The target is an ArsR family transcriptional regulator from Microlunatus phosphovorus, or possibly one domain of it. The binding site is a largely helical surface where hydrophobic side chains lie among arginines, and the binder is a helical minibinder of 75 residues.

Target sequence: MGMAVTDWSAARVAVDAEALGRIGTALADPTRRRLLLALVTGPAFPSDLAADLALTRGNVSNHLACLRGCGLVSTTPVGRRVRYELADPRLAERWPSWRSWC

Starting binder: MSEEEEEELSAEEILEERLSKLREFGEEAKQMAEIIKNFKKTVESEEELRLGAGILRMRMEKFIEKFKEFLKALQ

Backbone model:
């Protein structure tokens, strides 16, 4: 590991187009933008979001998975259900965690 | 149209502004990802890689900071 290879590897890891691309892809869809903003008023369950936006539960679940995968939303178990909310900005400040998900 | 926007910003106008800003953040993220992708394809030396990666990391961090502040201000 002593041949400047470390510098190349670190630099490549520090520049992560995939994480940015996933955020860009997530936000390109108008339904996902509406879902993200629906969570501004507080956490919500997928069934409530589906009703509010006139979408199927499956459609909402797919969109929420995309938003969670890029780090824009997080989940909390509440009893037997899972509640979604906007990701905590302080946790999102830890850039490596977004990179490590891939 | 049934919006009463003449007195102050309506809830609908605020929502549309926020949707537009989210779209803009998404577009910026895509543009930056493309710039990084092209940089990775064209970089030919360790010096170029270190300097360019540093600049792109700074741009990436500034984008993330702006986006987090936007999301925080919505809450």
């Amino acid at each position: 590991m002593g041949m400047a290879v470390t510098d190349w590897s670190a630099a490549r890891v520090a520049v992560d187009a995939e994480a940015l691309g996933r955020i860009g892809t997530a936000l390109a869809d108008p339904t996902r933008r509406r879902l993200l903003l629906a969570l501004v008023t507080g956490p919500a369950f997928p069934s409530d979001l589906a009703a509010d936006l006139a979408l199927t539960r499956g459609n909402v679940s797919n969109h929420l998975a995309c938003l969670r995968g890029c780090g824009l939303v997080s989940t909390t178990p509440v009893g037997r259900r899972v509640r979604y909310e906007l990701a905590d900005p302080r946790l999102a400040e830890r850039w490596p965690s977004w990179r490590s998900w891939c | 149209m049934s919006e009463e926007e003449e007195e102050e910003l309506s809830a609908e106008e605020i929502l549309e502004e926020r949707l537009s800003k989210l779209r803009e953040f998404g577009e910026e993220a895509k543009q930056m990802a493309e710039i990084i992708k092209n940089f990775k394809k064209t970089v030919e030396s360790e010096e170029e890689l270190r300097l360019g990666a540093g600049i792109l990391r700074m741009r990436m961090e500034k984008f993330i900071e702006k986006f987090k502040e936007f999301l925080k201000a919505l809450q």

At the start, the binder's second helix lays L15, R18, L19 and L22 across the target's R33, R34, L36 and L37. Binder A29, M32 and A33 gather around target L20, joined by M60 and F63 from the third helix, while binder F67 meets target L27 and L72.

Nothing here was measured in a lab: the structures are predicted, and each outcome reflects how a model rates the predicted interface. Every step mutates the running best and is compared with it. Mutations always refer to the binder.

## Step 1: S45Y + R57T

S45Y + R57T ranks far lower than the starting design. Position 45, in a binder loop, stays clear of the target as either serine or tyrosine. On the third helix, R57 has no consistent contact, and threonine only grazes target W8. These contacts do not explain so large a drop.

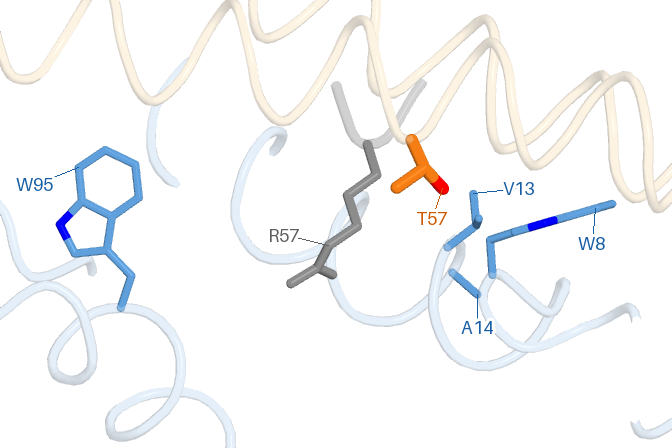
R57T with target W8, V13, A14 and W95, showing the old side chain in gray, the new one in orange and target residues in blue. The close-ups each come from a single predicted structure, whose polar contacts are dashed; a bond that most other predictions lack is treated as absent in the text.

## Step 2: L22I + A33I

This pair also ranks far lower. Originally, binder L22 nestles against target R33, L36 and L37, and binder A33 against target A17 and L20. Now the binder docks differently, and neither isoleucine holds a contact. Isoleucine branches right beside the backbone, which may fit poorly at either site.

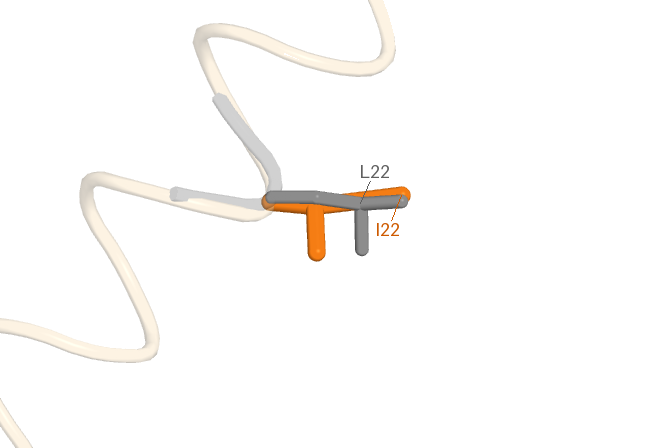
L22I, with the old binder overlaid on the new pose and no target residue near enough to draw.

## Step 3: R18Y + R57A

With R18Y + R57A, the design ranks much lower. Binder R18 had rested on target L37, but in the new binding arrangement neither the tyrosine nor the alanine engages the target. Arginine's long hydrocarbon stem may be useful against that leucine, although R57A could equally be responsible.

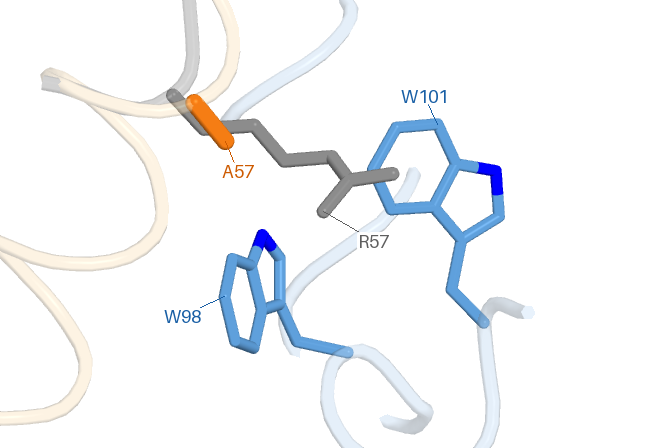
R57A near target W98 and W101, with the old binder overlaid on the new pose.

## Step 4: R18L + L22A

R18L + L22A ranks far below the running best. The original side chains both touch target L37, with L22 also reaching target R33 and L36. Their replacements lose these contacts, and the binder settles in another orientation. Shortening both plausibly leaves too little to cover the patch.

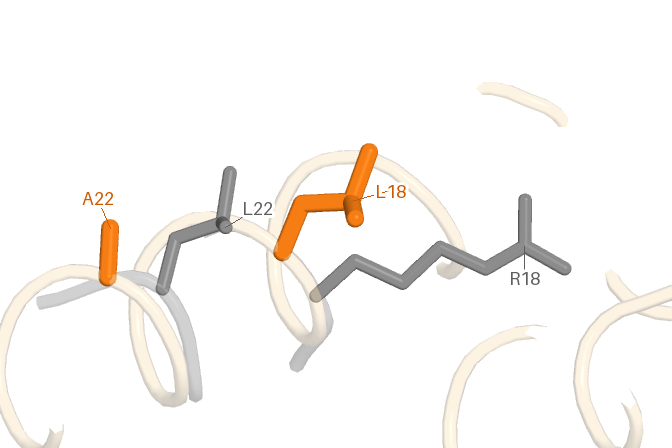
L22A and R18L, with the old binder overlaid on the new pose and no target residue in drawing range.

## Step 5: S45F + K68L

The design carrying S45F + K68L ranks lower. Loop position 45 again makes no lasting contact. On the third helix, K68 brushes target P89 and A92, whereas leucine brushes only A92. Both mutations add hydrophobic surface with little to bury it against, which may account for the decline.

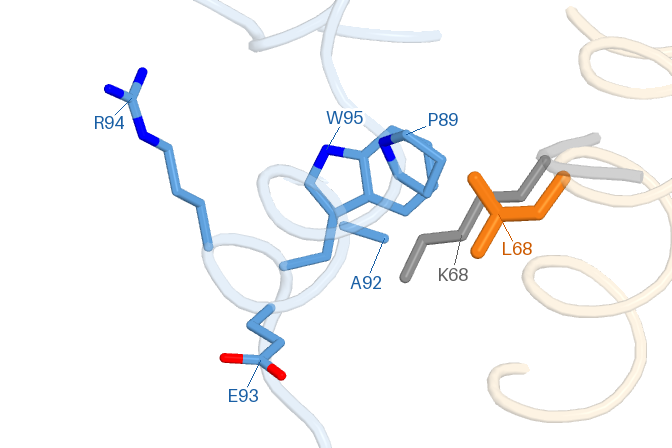
K68L beside target P89, A92, E93, R94 and W95.

## Step 6: L49F

L49F ranks about level with the running best. Leucine at this third-helix position only skims target W8, while phenylalanine sits against target A10 and V13. Elsewhere, binder K68 gains contact with target P89 and binder L15 loses target L37. The gains and the loss may cancel, and the mutation is not kept.

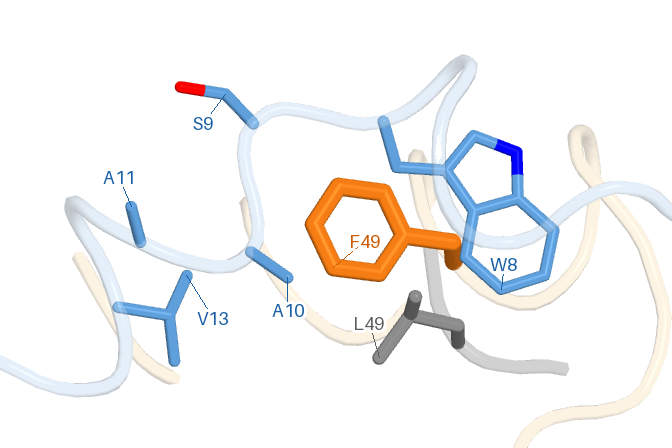
L49F among target W8, S9, A10, A11 and V13.

## Step 7: L15M + A33I

Combining L15M with A33I ranks far lower. Methionine preserves the contact with target L37, and isoleucine keeps target A17 and L20 while adding G21. No contact is lost at either position, so the cause is unclear. A33I has now appeared in two steep drops, hinting at crowding against the target helix, but it has not been tested alone.

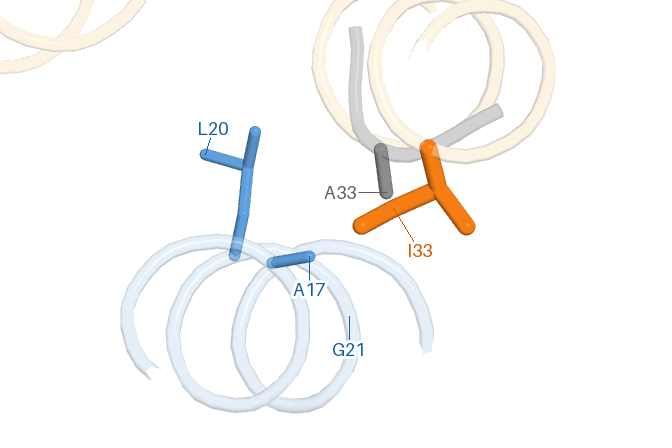
A33I facing target A17, L20 and G21.

## Step 8: K30L

K30L ranks higher and becomes the running best. Like the lysine before it, leucine on the second helix lies against target G24. Glycine has no side chain and leaves a flat patch of helix, which a nonpolar residue probably covers more comfortably than a charged one.

The binder also shifts, bringing its K40, E46 and L49 against target A10, V5 and S9, respectively. The benefit may therefore come partly from a distance.

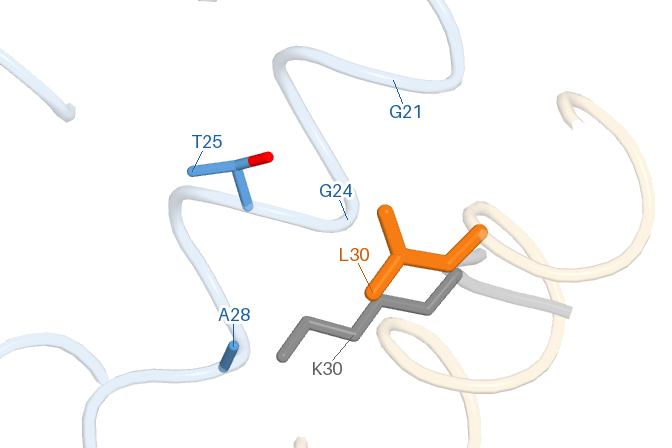
K30L with target G21, G24, T25 and A28.

## Step 9: L22S + F67I

L22S + F67I ranks far lower than the K30L design. Binder L22 had covered target R33, L36 and L37, and binder F67 had reached target L27, L72 and W95. Neither replacement keeps a contact, and the docking changes. Shrinking two large hydrophobic side chains likely removes support on both helices.

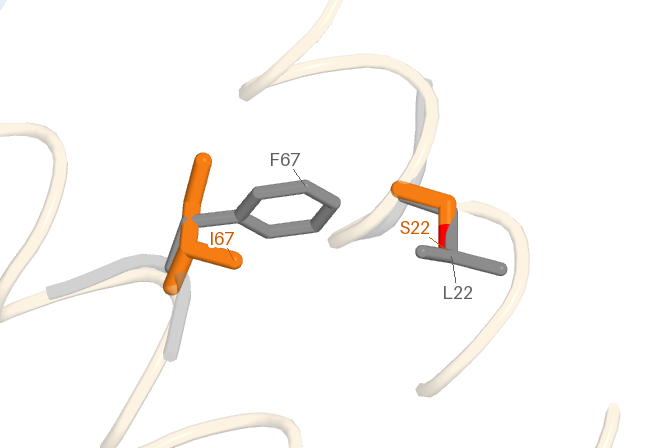
L22S and F67I, with the old binder overlaid on the new pose and no target residue close enough to show.

## Step 10: I36Y + M60K

I36Y + M60K ranks higher, and both mutations join K30L in the running best. Binder I36 touched target V13 and A17; the larger tyrosine extends that coverage to D16 and L20. Binder K60 keeps methionine's contacts with target D16 and L20 and adds a salt bridge to D16, though it also lies near the like charges of target R12 and R99.

Lysine seems suited to this spot, with a nonpolar stem for the leucine and a positive tip for the aspartate. Nearby contacts rearrange too: binder L49 and A53 gain target A10 and S9, while binder K40 and E46 lose target A10 and V5. The credit cannot be divided between the mutations.

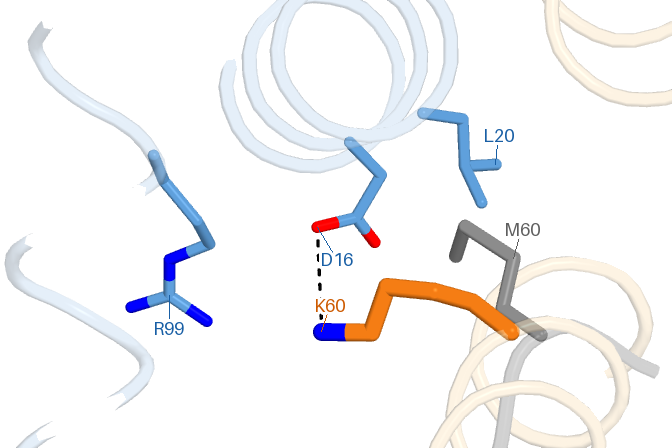
M60K with target D16, L20 and R99.

## Step 11: L22D

On its own, L22D ranks far lower. The leucine's contacts with target R33, L36 and L37 vanish as the binder adopts another pose. Aspartate might look like a partner for that arginine, but the result suggests that nonpolar packing matters more here than an opposite charge.

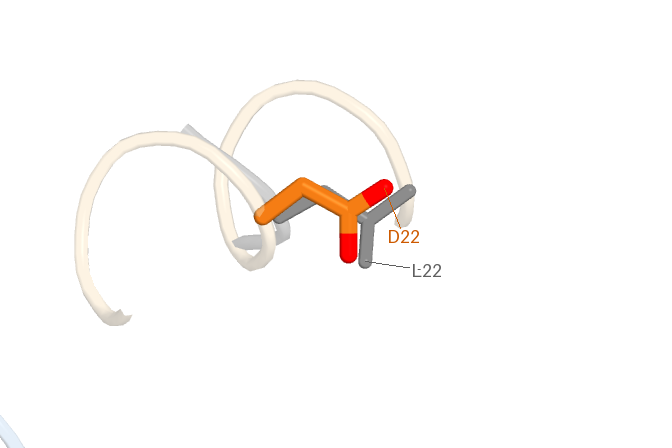
L22D, with the old binder overlaid on the new pose and no target residue nearby to draw.

## Step 12: L22T

L22T ranks lower. Threonine keeps target R33 and picks up L27, but lets go of L36 and L37. The binder slides, bringing its F25 and F70 onto target L27, while its F39, L49 and A53 lose target V13, A10 and S9. A shorter side chain here apparently costs contacts at the far end of the interface.

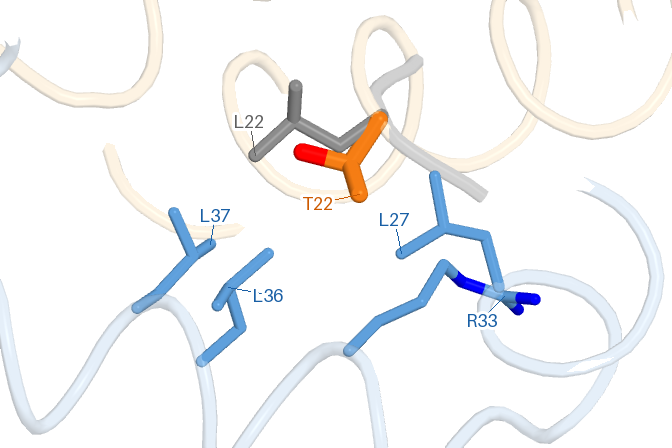
L22T with target L27, R33, L36 and L37, the old binder overlaid on the new pose.

## Step 13: L22N + L30Y

The ranking falls far lower with L22N + L30Y. Binder L22 had covered its usual patch, and binder L30 lay across target G21 and G24. The binder repositions, leaving both new residues without stable contacts. Losing L22 could be enough to explain this, so little can be concluded about tyrosine at 30.

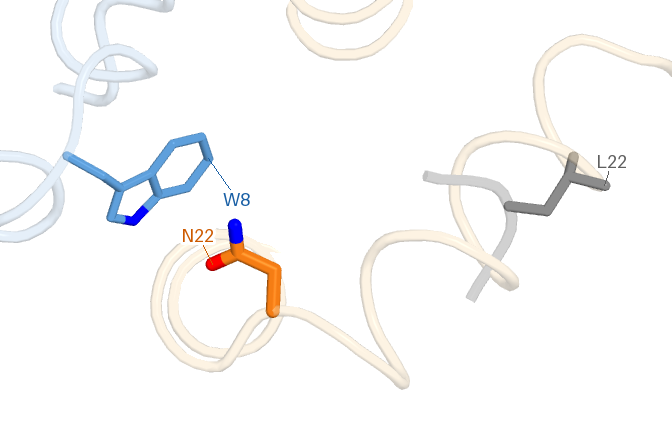
L22N and target W8, with the old binder overlaid on the new pose.

## Step 14: E46K + A53I

E46K + A53I ranks below the running best. Binder E46 touched target T6, a contact the lysine gives up. Isoleucine at 53 retains target S9 and adds V13, yet binder K68 loses its hydrogen bond to the backbone of target P89. The added bulk or the charge reversal may unsettle the third helix.

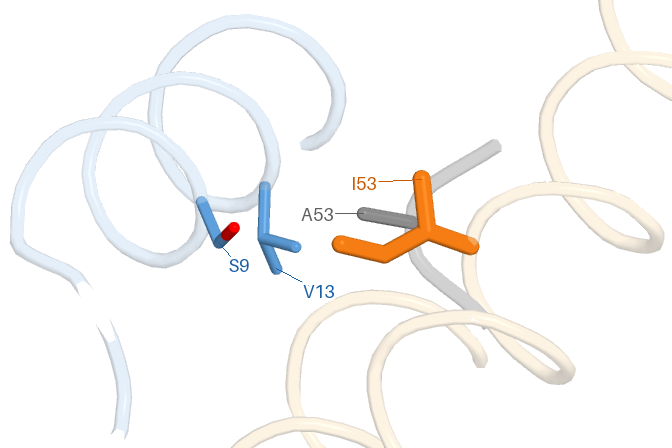
A53I next to target S9 and V13.

## Step 15: L22E + F25Y

For L22E + F25Y, the result is a far lower rank. Binder L22 had held target R33, L36 and L37, while binder F25 only lightly touched target L27. Both positions disengage in a new docking arrangement. Glutamate's extra reach over aspartate does not appear to replace leucine's packing, though F25Y may contribute.

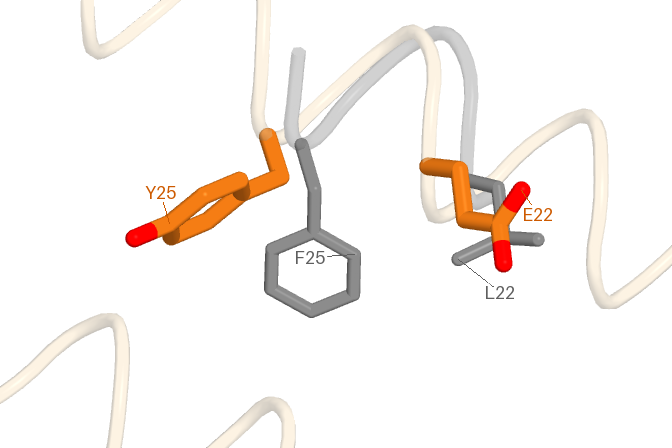
L22E and F25Y, with the old binder overlaid on the new pose and no target residue within drawing distance.

## Step 16: A33D + L49I

A33D + L49I ranks much lower. Position 33 trades target L20 for G21, placing a charge against a nonpolar stretch of helix. Binder L49 had spanned target T6, S9 and A10, but isoleucine merely grazes A10. The hydrogen bond from binder K68 to target P89 also disappears. Either mutation could plausibly drive the drop.

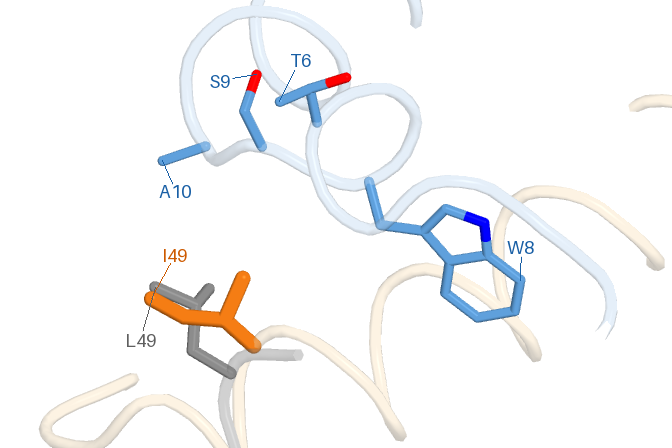
L49I with target T6, W8, S9 and A10.

## Step 17: A33S + L56F

A33S + L56F leaves the ranking essentially unchanged and is not carried forward. Serine exchanges alanine's contact with target L20 for a hydrogen bond to the backbone of target A17. Binder L56 hardly reached target V13, whereas phenylalanine covers V13, D16, A17 and L20. However, binder Y36 loses D16 and L20, and binder F39 loses V13. The new ring seems mostly to take over surface that was already covered.

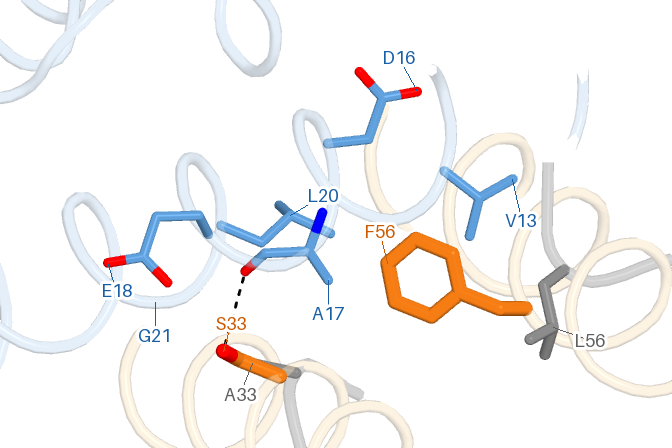
A33S and L56F along target V13, D16, A17, E18, L20 and G21.

## Step 18: K40L + K68R

K40L + K68R ranks higher and becomes the running best. Binder K40 touched target A14, and leucine extends this to A10 and V13, a nonpolar patch that should suit it. Arginine at 68 stays against target P89, but loses lysine's backbone hydrogen bond and approaches the positive target R90. Binder K60, meanwhile, is no longer close to target R12. The contacts make K40L the likelier contributor, though neither mutation is isolated.

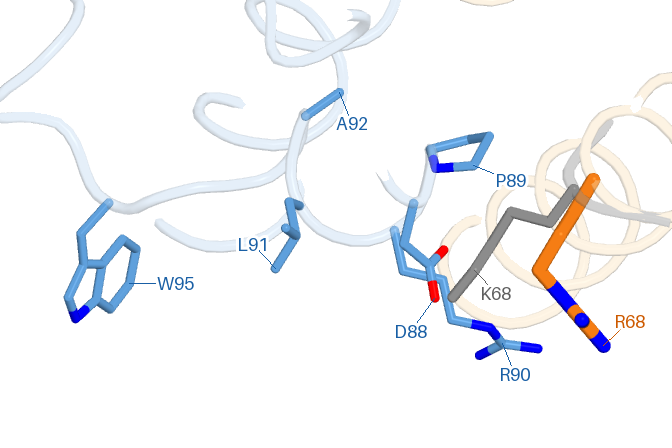
K68R with target D88, P89, R90, L91, A92 and W95.

## The resulting design

The best design overall carries K30L + I36Y + K40L + M60K + K68R. It ranks far higher than the start and has a confidently predicted interface, although whether it really binds is unknown.

Final binder: MSEEEEEELSAEEILEERLSKLREFGEEALQMAEIYKNFLKTVESEEELRLGAGILRMRKEKFIEKFREFLKALQ

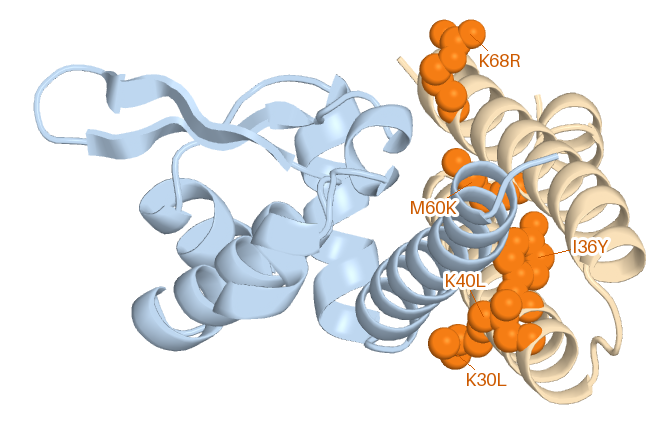
The final complex, with the target in pale blue, the binder in pale orange and side chains changed from the start as orange spheres.

## What this target wants

The predictions favor leucine at binder position 22, against target R33, L36 and L37, with binder R18 and L19 alongside. Every design replacing L22 ranks lower, including both single mutations.

Along the target helix from A10 to G24, they favor nonpolar coverage matched to the available room: binder L30 over the glycines, a small residue at 33, Y36 across V13 to L20, and L40 over A10, V13 and A14. Of these, only L30's benefit is shown in isolation.

On the binder's third helix, the favored design has L49 against target T6, S9 and A10, and F67 against target L27, L72 and P89. Binder K60 combines contact with target L20 and modelled salt bridges to target D16 and E93.

The predictions argue against shorter or polar residues at 22 and, less directly, against isoleucine or aspartate at 33. Aromatics at loop position 45 gain no contact, and extra bulk that covers already occupied surface brings no predicted advantage.